The target, an HTH arsR-type domain-containing protein from Actinomycetes: MGSATGKAPEDSAARALDAVDVAAWCTRFELISDPTRLQLLLCLHFSPGITVTRLAAASGVSQTVVSQSLRRLRDREWVQAAKVGREHRYRIVDDSLHQLLHVIGAPHSDHSDQHSRTHGVPGPA

The starting design, a 63-residue minibinder: SLEELIAEFLRFLRDSLRRLFEARRRRGDEREYRRLFREMRRGSKAYARRFTRRMRREFFGRS

The predicted pose of the binder on its target:
Amino acid sequence: MGSATGKAPEDSAARALDAVDVAAWCTRFELISDPTRLQLLLCLHFSPGITVTRLAAASGVSQTVVSQSLRRLRDREWVQAAKVGREHRYRIVDDSLHQLLHVIGAPHSDHSDQHSRTHGVPGPA
Amino acid sequence: SLEELIAEFLRFLRDSLRRLFEARRRRGDEREYRRLFREMRRGSKAYARRFTRRMRREFFGRS
Repeated sequence: MGSATGKAPEDSAARALDAVDVAAWCTRFELISDPTRLQLLLCLHFSPGITVTRLAAASGVSQTVVSQSLRRLRDREWVQAAKVGREHRYRIVDDSLHQLLHVIGAPHSDHSDQHSRTHGVPGPA
Repeated sequence: SLEELIAEFLRFLRDSLRRLFEARRRRGDEREYRRLFREMRRGSKAYARRFTRRMRREFFGRS
């Protein structure tokens, strides 16, 4: 497949790298485009290490849907599970997803543009 | 631009969540909450399709 087959010839390699980034970003945006999944993701973002039971209660999403969603996120390596005792605890590990959720969940009336990267600690407080 | 689309999408999501939260906080406005939820789902899907379409156009080299 030569460099001229229906695409800009000299930037084929650059487009291949961008295509990988593009697919990942499209998947992230599709993921957050469902309000149920978005609410679940925000709960995960602000409560890292949460269990399925508590995530379901906090998000208002059934445990069955929560479990299915976490499995898909884990398969993509955007969420990790750690077994603590008898339960699994989940957290988001994808930096791009963290950034999207931070923007979406940030309060509107911030004190001028504070550049606090440490704002990612969810504080229950 | 693609950057503007992304910013518009994230702002839409943030504003939509704020409205859902407000409707839930007012307690008992379940009909309004469900309406806002459906609007958010519809709008969010549309944004995701626009994003995917824009990315395909940019990477097909249709200039």

The site is largely helical and nonpolar. Binder helix 1 lies against target F29, I32, L38, L42, L100, V103 and I104, while helix 2 runs from target P35 and S33 past F29 to W25, C26 and V22. All structures and binding outcomes here come from prediction, not measurement. Each design is compared with its parent, the best design up to that point.

The first design makes L17Q in helix 1, where the leucine rests on target L38 and L42. The mutation is predicted to improve binding. Glutamine keeps the L42 contact and gives up L38. Its methylenes may supply enough packing while the amide faces water, though the contacts alone do not explain the gain. L17Q is carried forward.

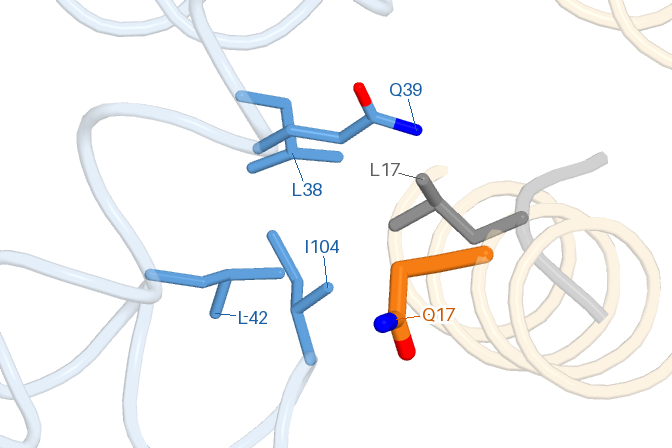
L17Q beside target L38, Q39, L42 and I104, with the old side chain gray, the new one orange and target residues blue. These views use one predicted model apiece and draw its polar contacts as dashes; the text counts only contacts that most of the models share.

L13N changes a leucine one turn away that nestles among target I32, L38 and I104. The computed call on binding is strongly unfavorable. Asparagine still reaches L38 and I104 but loses I32, and new contacts from binder F9 to target I32 and binder Q17 to target L38 do not compensate. A polar amide probably pays dearly for leaving water to sit among aliphatic side chains.

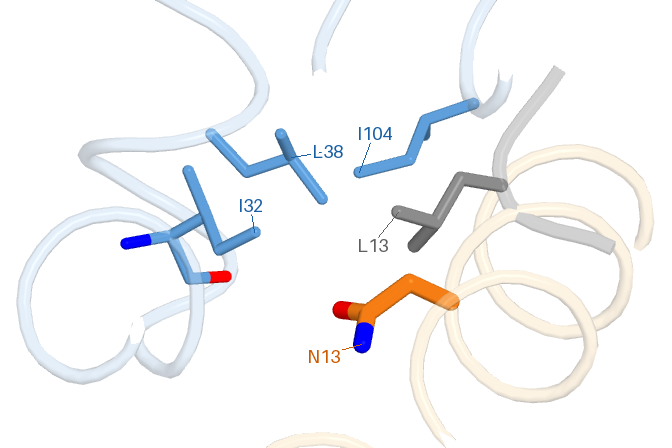
L13N with target I32, L38 and I104.

The next design combines R24L, F51W and M55W. Binder R24 in helix 1 grazes target S59 and G60; in helix 2, F51 meets target W25, C26 and F29, and M55 meets V22 and C26. This variant is one to drop, with far worse predicted binding. The complex cannot be modeled reliably. Two tryptophans a turn apart may overcrowd the helix 2 face, but no mutation is isolated.

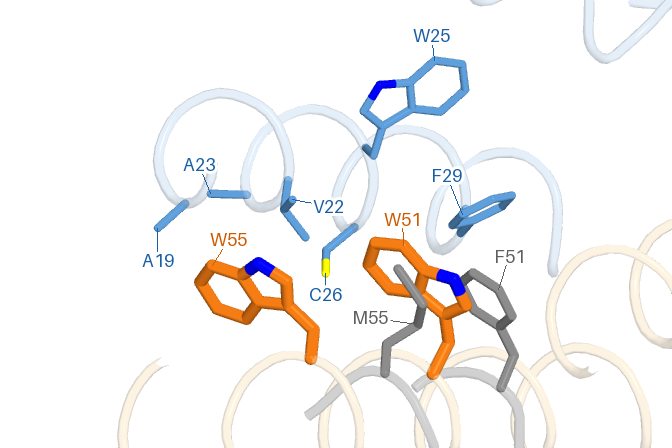
M55W and F51W near target V22, W25, C26 and F29.

L10F enlarges a helix 1 leucine that fits against target L100, V103 and I104. When it is modeled, the complex is greatly destabilized. The ring retains L100 and V103 but trades I104 for target F29. Since both side chains are hydrophobic, shape is the likely issue: a flat ring seems a poor substitute for branched leucine here.

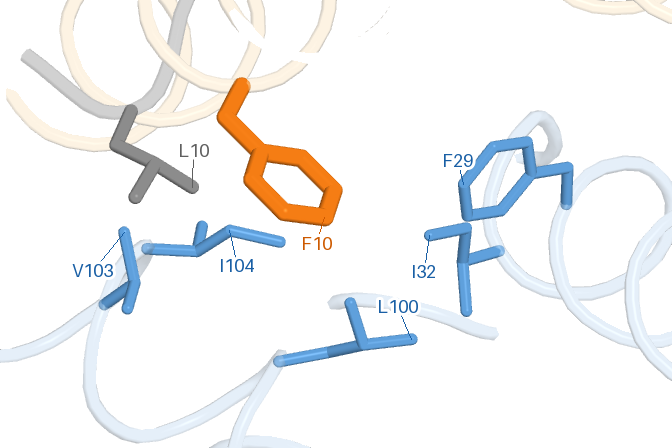
L10F among target F29, I32, L100, V103 and I104.

F9D replaces the helix 1 ring that leans on target F29. Under this mutation, the interface is expected to become much weaker. No trustworthy placement of the binder emerges. Aspartate removes a broad nonpolar surface and would put a charge beside the target's ring, either of which could be costly.

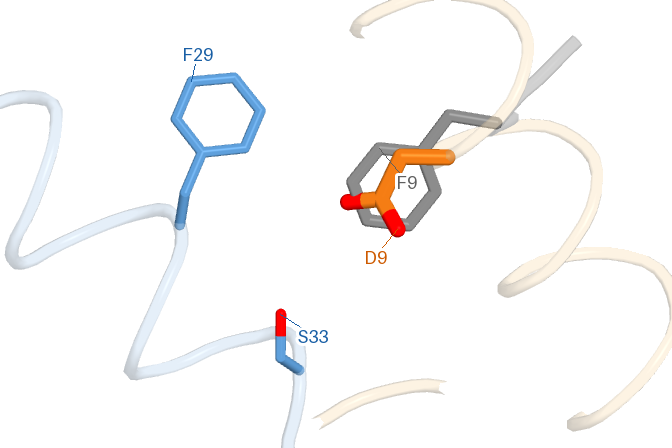
F9D with target F29 and S33.

F37I, S44G and F51R come together in helix 2, where F37 touches target P35, S44 touches S33, and F51 covers W25, C26 and F29. The calculations indicate that the set strongly disfavors complex formation. The binder's position is too uncertain to read contacts from. Arginine on a nonpolar patch is a plausible cause, though the smaller isoleucine and the flexible glycine may contribute.

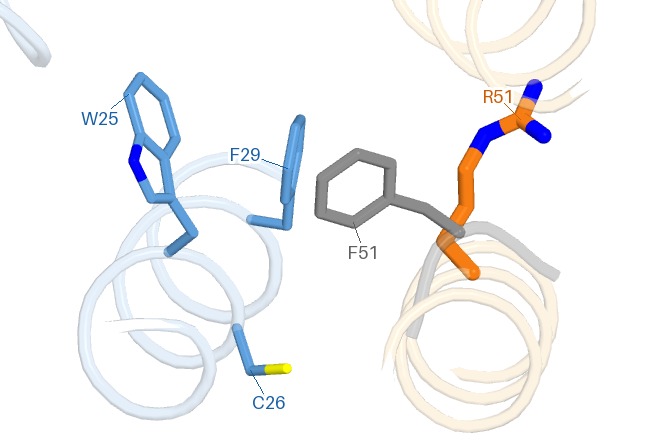
F51R with target W25, C26 and F29.

A7E adds a charge at a helix 1 alanine with no consistent target contact. It probably makes no difference to modeled binding. Glutamate finds no lasting partner either and presumably stays in water. The parent still carries L17Q alone.

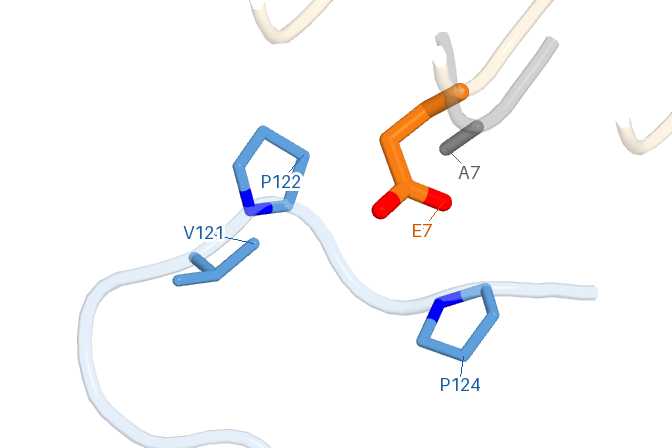
A7E with target V121, P122 and P124.

Another design joins L20F in helix 1 with F51W and F59N in helix 2. In the parent, L20 brushes target Q39, F51 lies on target W25, C26 and F29, and F59 on target V22. The predicted effect on binding is strongly unfavorable. Binder F20 settles against Q39, but W51 keeps only F29 and N59 comes away from the target. Binder Y33 loses its hydrogen bond to Q39 and T52 its contact with C26, although binder F9 and M40 pick up target I32 and L38, respectively. Poorer coverage of V22, W25 and C26 may account for the loss.

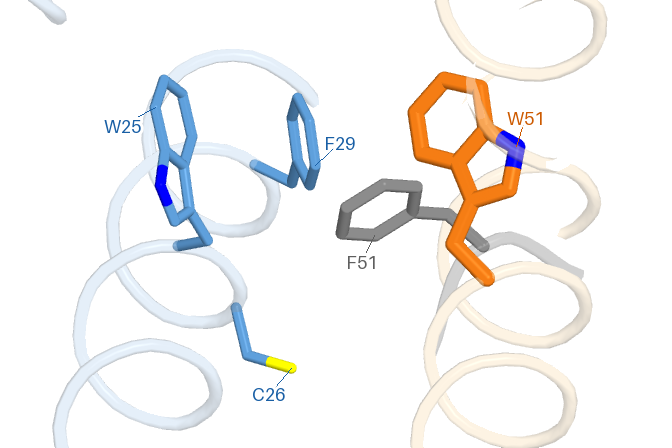
F51W against target W25, C26 and F29.

M40F, F51V and F60L all alter helix 2. M40 sits on target P35, F51 on target W25, C26 and F29, and F60 on target A19 and V22. This variant is a keeper, predicted to bind better. F40 holds P35, V51 touches only F29, and L60 adds target D18 to A19 and V22. Binder M55 shifts from V22 and C26 to W25, binder F9 gains target I32 and S33, and the hydrogen bond from binder Y33 to target Q39 disappears. Smaller nonpolar residues at 51 and 60 may let the helices settle differently, but the credit belongs to the set. All three join L17Q in the parent.

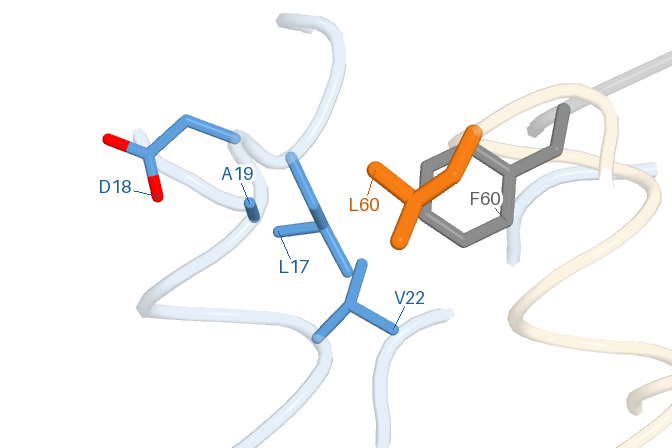
F60L with target L17, D18, A19 and V22.

A7E is now made on this parent, where the alanine again has no regular partner on the target. The modeled complex is essentially unaffected. Glutamate makes no stable contact, which suggests that position 7 lies outside the working interface in both backgrounds. Alanine stays.

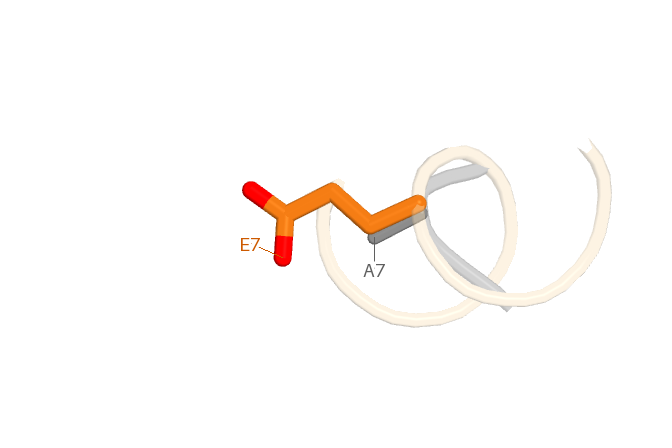
A7E, with no target residue near enough to draw.

F9R replaces a binder ring that now spans target F29, I32 and S33. The interface is expected to become far weaker. Arginine still lies along F29 and forms hydrogen bonds to its backbone and to S33, but loses I32. Together with F9D, this suggests that the position needs nonpolar bulk, and that added hydrogen bonds do not repay the cost of burying a charge.

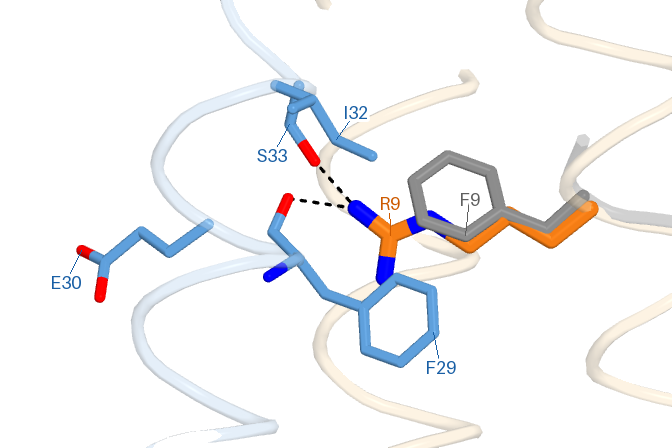
F9R with target F29, E30, I32 and S33.

T52S removes a methyl group from a helix 2 threonine that contacts target C26. The calculations indicate that it is neutral toward complex formation. Serine maintains that contact, and binder R14 gains one with target H108. The methyl appears dispensable, but with no gain the parent keeps threonine.

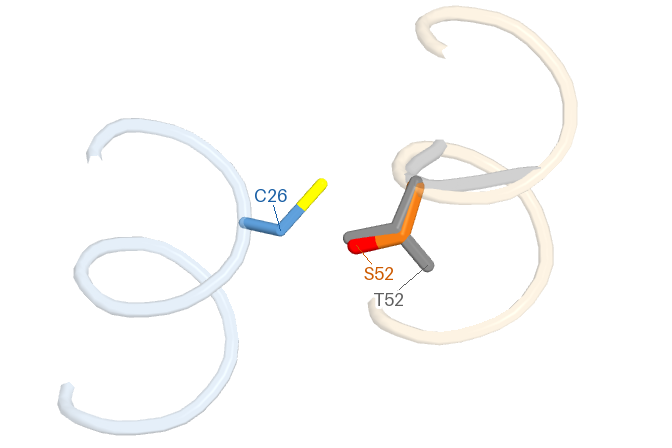
T52S beside target C26, with the old binder laid onto the new pose.

L2A, R14G and E58F are made together. In helix 1, L2 has no regular contact and R14 lies against target I104; in helix 2, E58 skims target P124. The combination is predicted to impair binding. Neither A2 nor F58 engages the target, and G14 scarcely reaches I104. Binder R18 loses its hydrogen bond to the backbone of target A106, and binder L60 loses target V22. Glycine may cost both packing and helix stability, though its share cannot be separated.

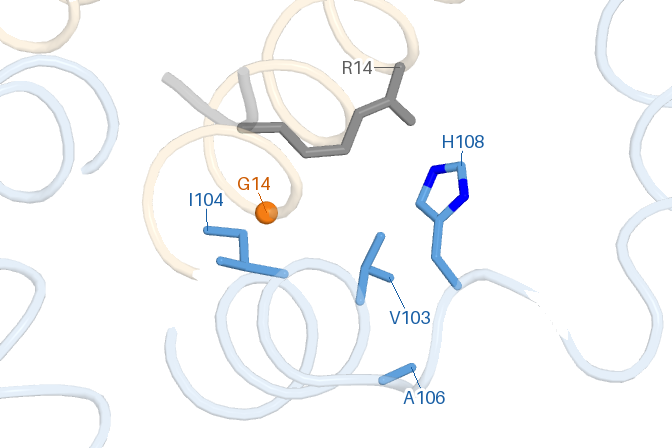
R14G with target V103, I104, A106 and H108.

K45H, R56M and E58F replace charged residues in helix 2. K45 lightly touches target S33 and D34, R56 rests on target C26, and E58 just reaches target P124. The computed call is unfavorable. H45 now presses on S33, M56 retains C26, F58 has no stable partner, and binder Q17 gains a hydrogen bond to the backbone of target I104. These contacts do not explain the decline. E58F is shared with the previous design, which makes it a suspect, but it is not tested alone.

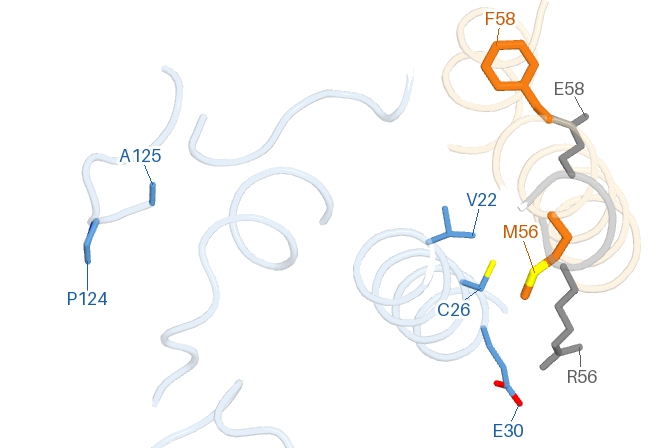
R56M and E58F with target V22, C26, E30 and P124.

S44P, K45I and F59V also fall in helix 2, where S44 abuts target S33, K45 grazes S33 and D34, and F59 covers V22. This variant is dropped, as its predicted binding is far worse. Contacts largely survive: P44 stays on S33, I45 brushes it, V59 meets target A16 and V22, and binder M55 regains V22. The cause may instead be the backbone, since proline in mid-helix lacks the amide hydrogen that helical bonding needs. The other mutations cannot be excluded.

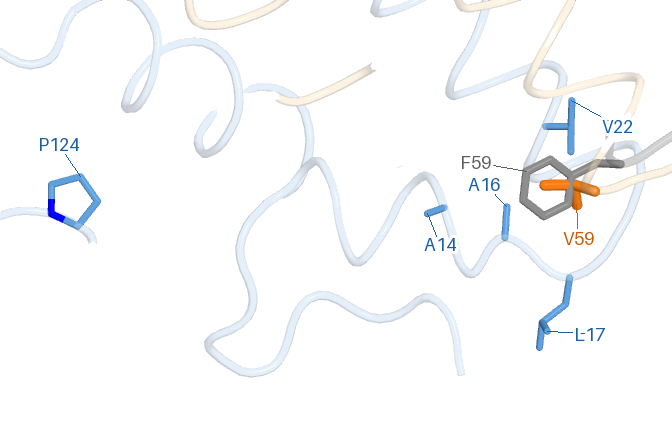
F59V near target A14, A16, L17, V22 and P124.

R41F changes a helix 2 arginine that lies against target P35. In the model, the complex is severely destabilized. No dependable bound arrangement is found, so the reason is uncertain. Arginine can pack with its flexible stem while keeping its charge in water, perhaps helped by nearby target D34, and a rigid ring cannot play both roles.

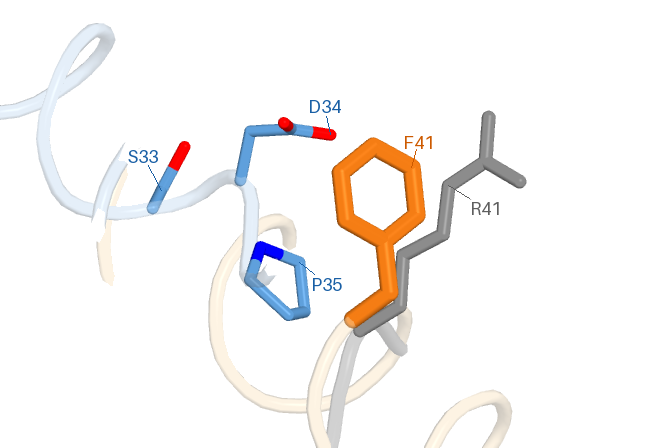
R41F with target S33, D34 and P35, the variant laid onto the parent's pose.

Q17L, S44G and R56L alter binder residues that touch target L42, S33 and C26, respectively. The interface is expected to become neither stronger nor weaker. Binder L17 regains target L38 alongside L42, G44 only skims S33, and L56 leaves C26 for a faint touch on target V22. Binder R18 loses its hydrogen bond to the backbone of target A106. Since L17Q helps on its own earlier, effects may offset here, or its benefit may depend on the background. The parent is retained.

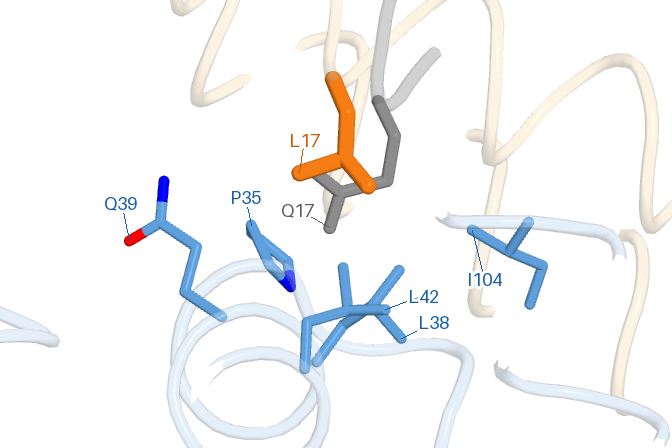
Q17L with target P35, L38, Q39, L42 and I104.

The best design carries L17Q, M40F, F51V and F60L. Its interface is modeled with confidence, and its predicted binding is far better than that of the starting design.

Its sequence: SLEELIAEFLRFLRDSQRRLFEARRRRGDEREYRRLFREFRRGSKAYARRVTRRMRREFLGRS

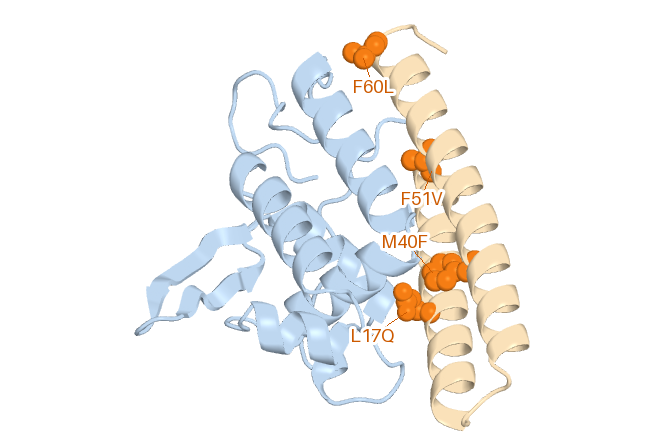
The whole final complex, with the target pale blue, the binder pale orange and side chains that differ from the start as orange spheres.

The predictions favor a nonpolar, closely fitted center on binder helix 1: F9 against target F29, I32 and S33, L10 against L100, V103 and I104, and L13 against I32, L38 and I104. Single mutations argue strongly against either charge at 9, phenylalanine at 10 and a small amide at 13. Toward the edge, longer polar side chains suit the site, with binder R14 on target I104, Q17 on target L42, and R18 hydrogen bonding to target A106 and H108.

On helix 2, the favored design surrounds target P35 with binder F37, F40 and R41, and that arginine should not give way to phenylalanine. Farther along, binder V51, M55, F59 and L60 provide nonpolar cover for the target stretch from D18 to F29. Binder position 7 accepts glutamate and position 52 accepts serine, without predicted gain. Tryptophan or arginine at 51, glycine at 14, proline at 44, phenylalanine at 58 and smaller residues at 59 appear only in combinations that fare worse, so they are best avoided, though none is shown to be harmful alone.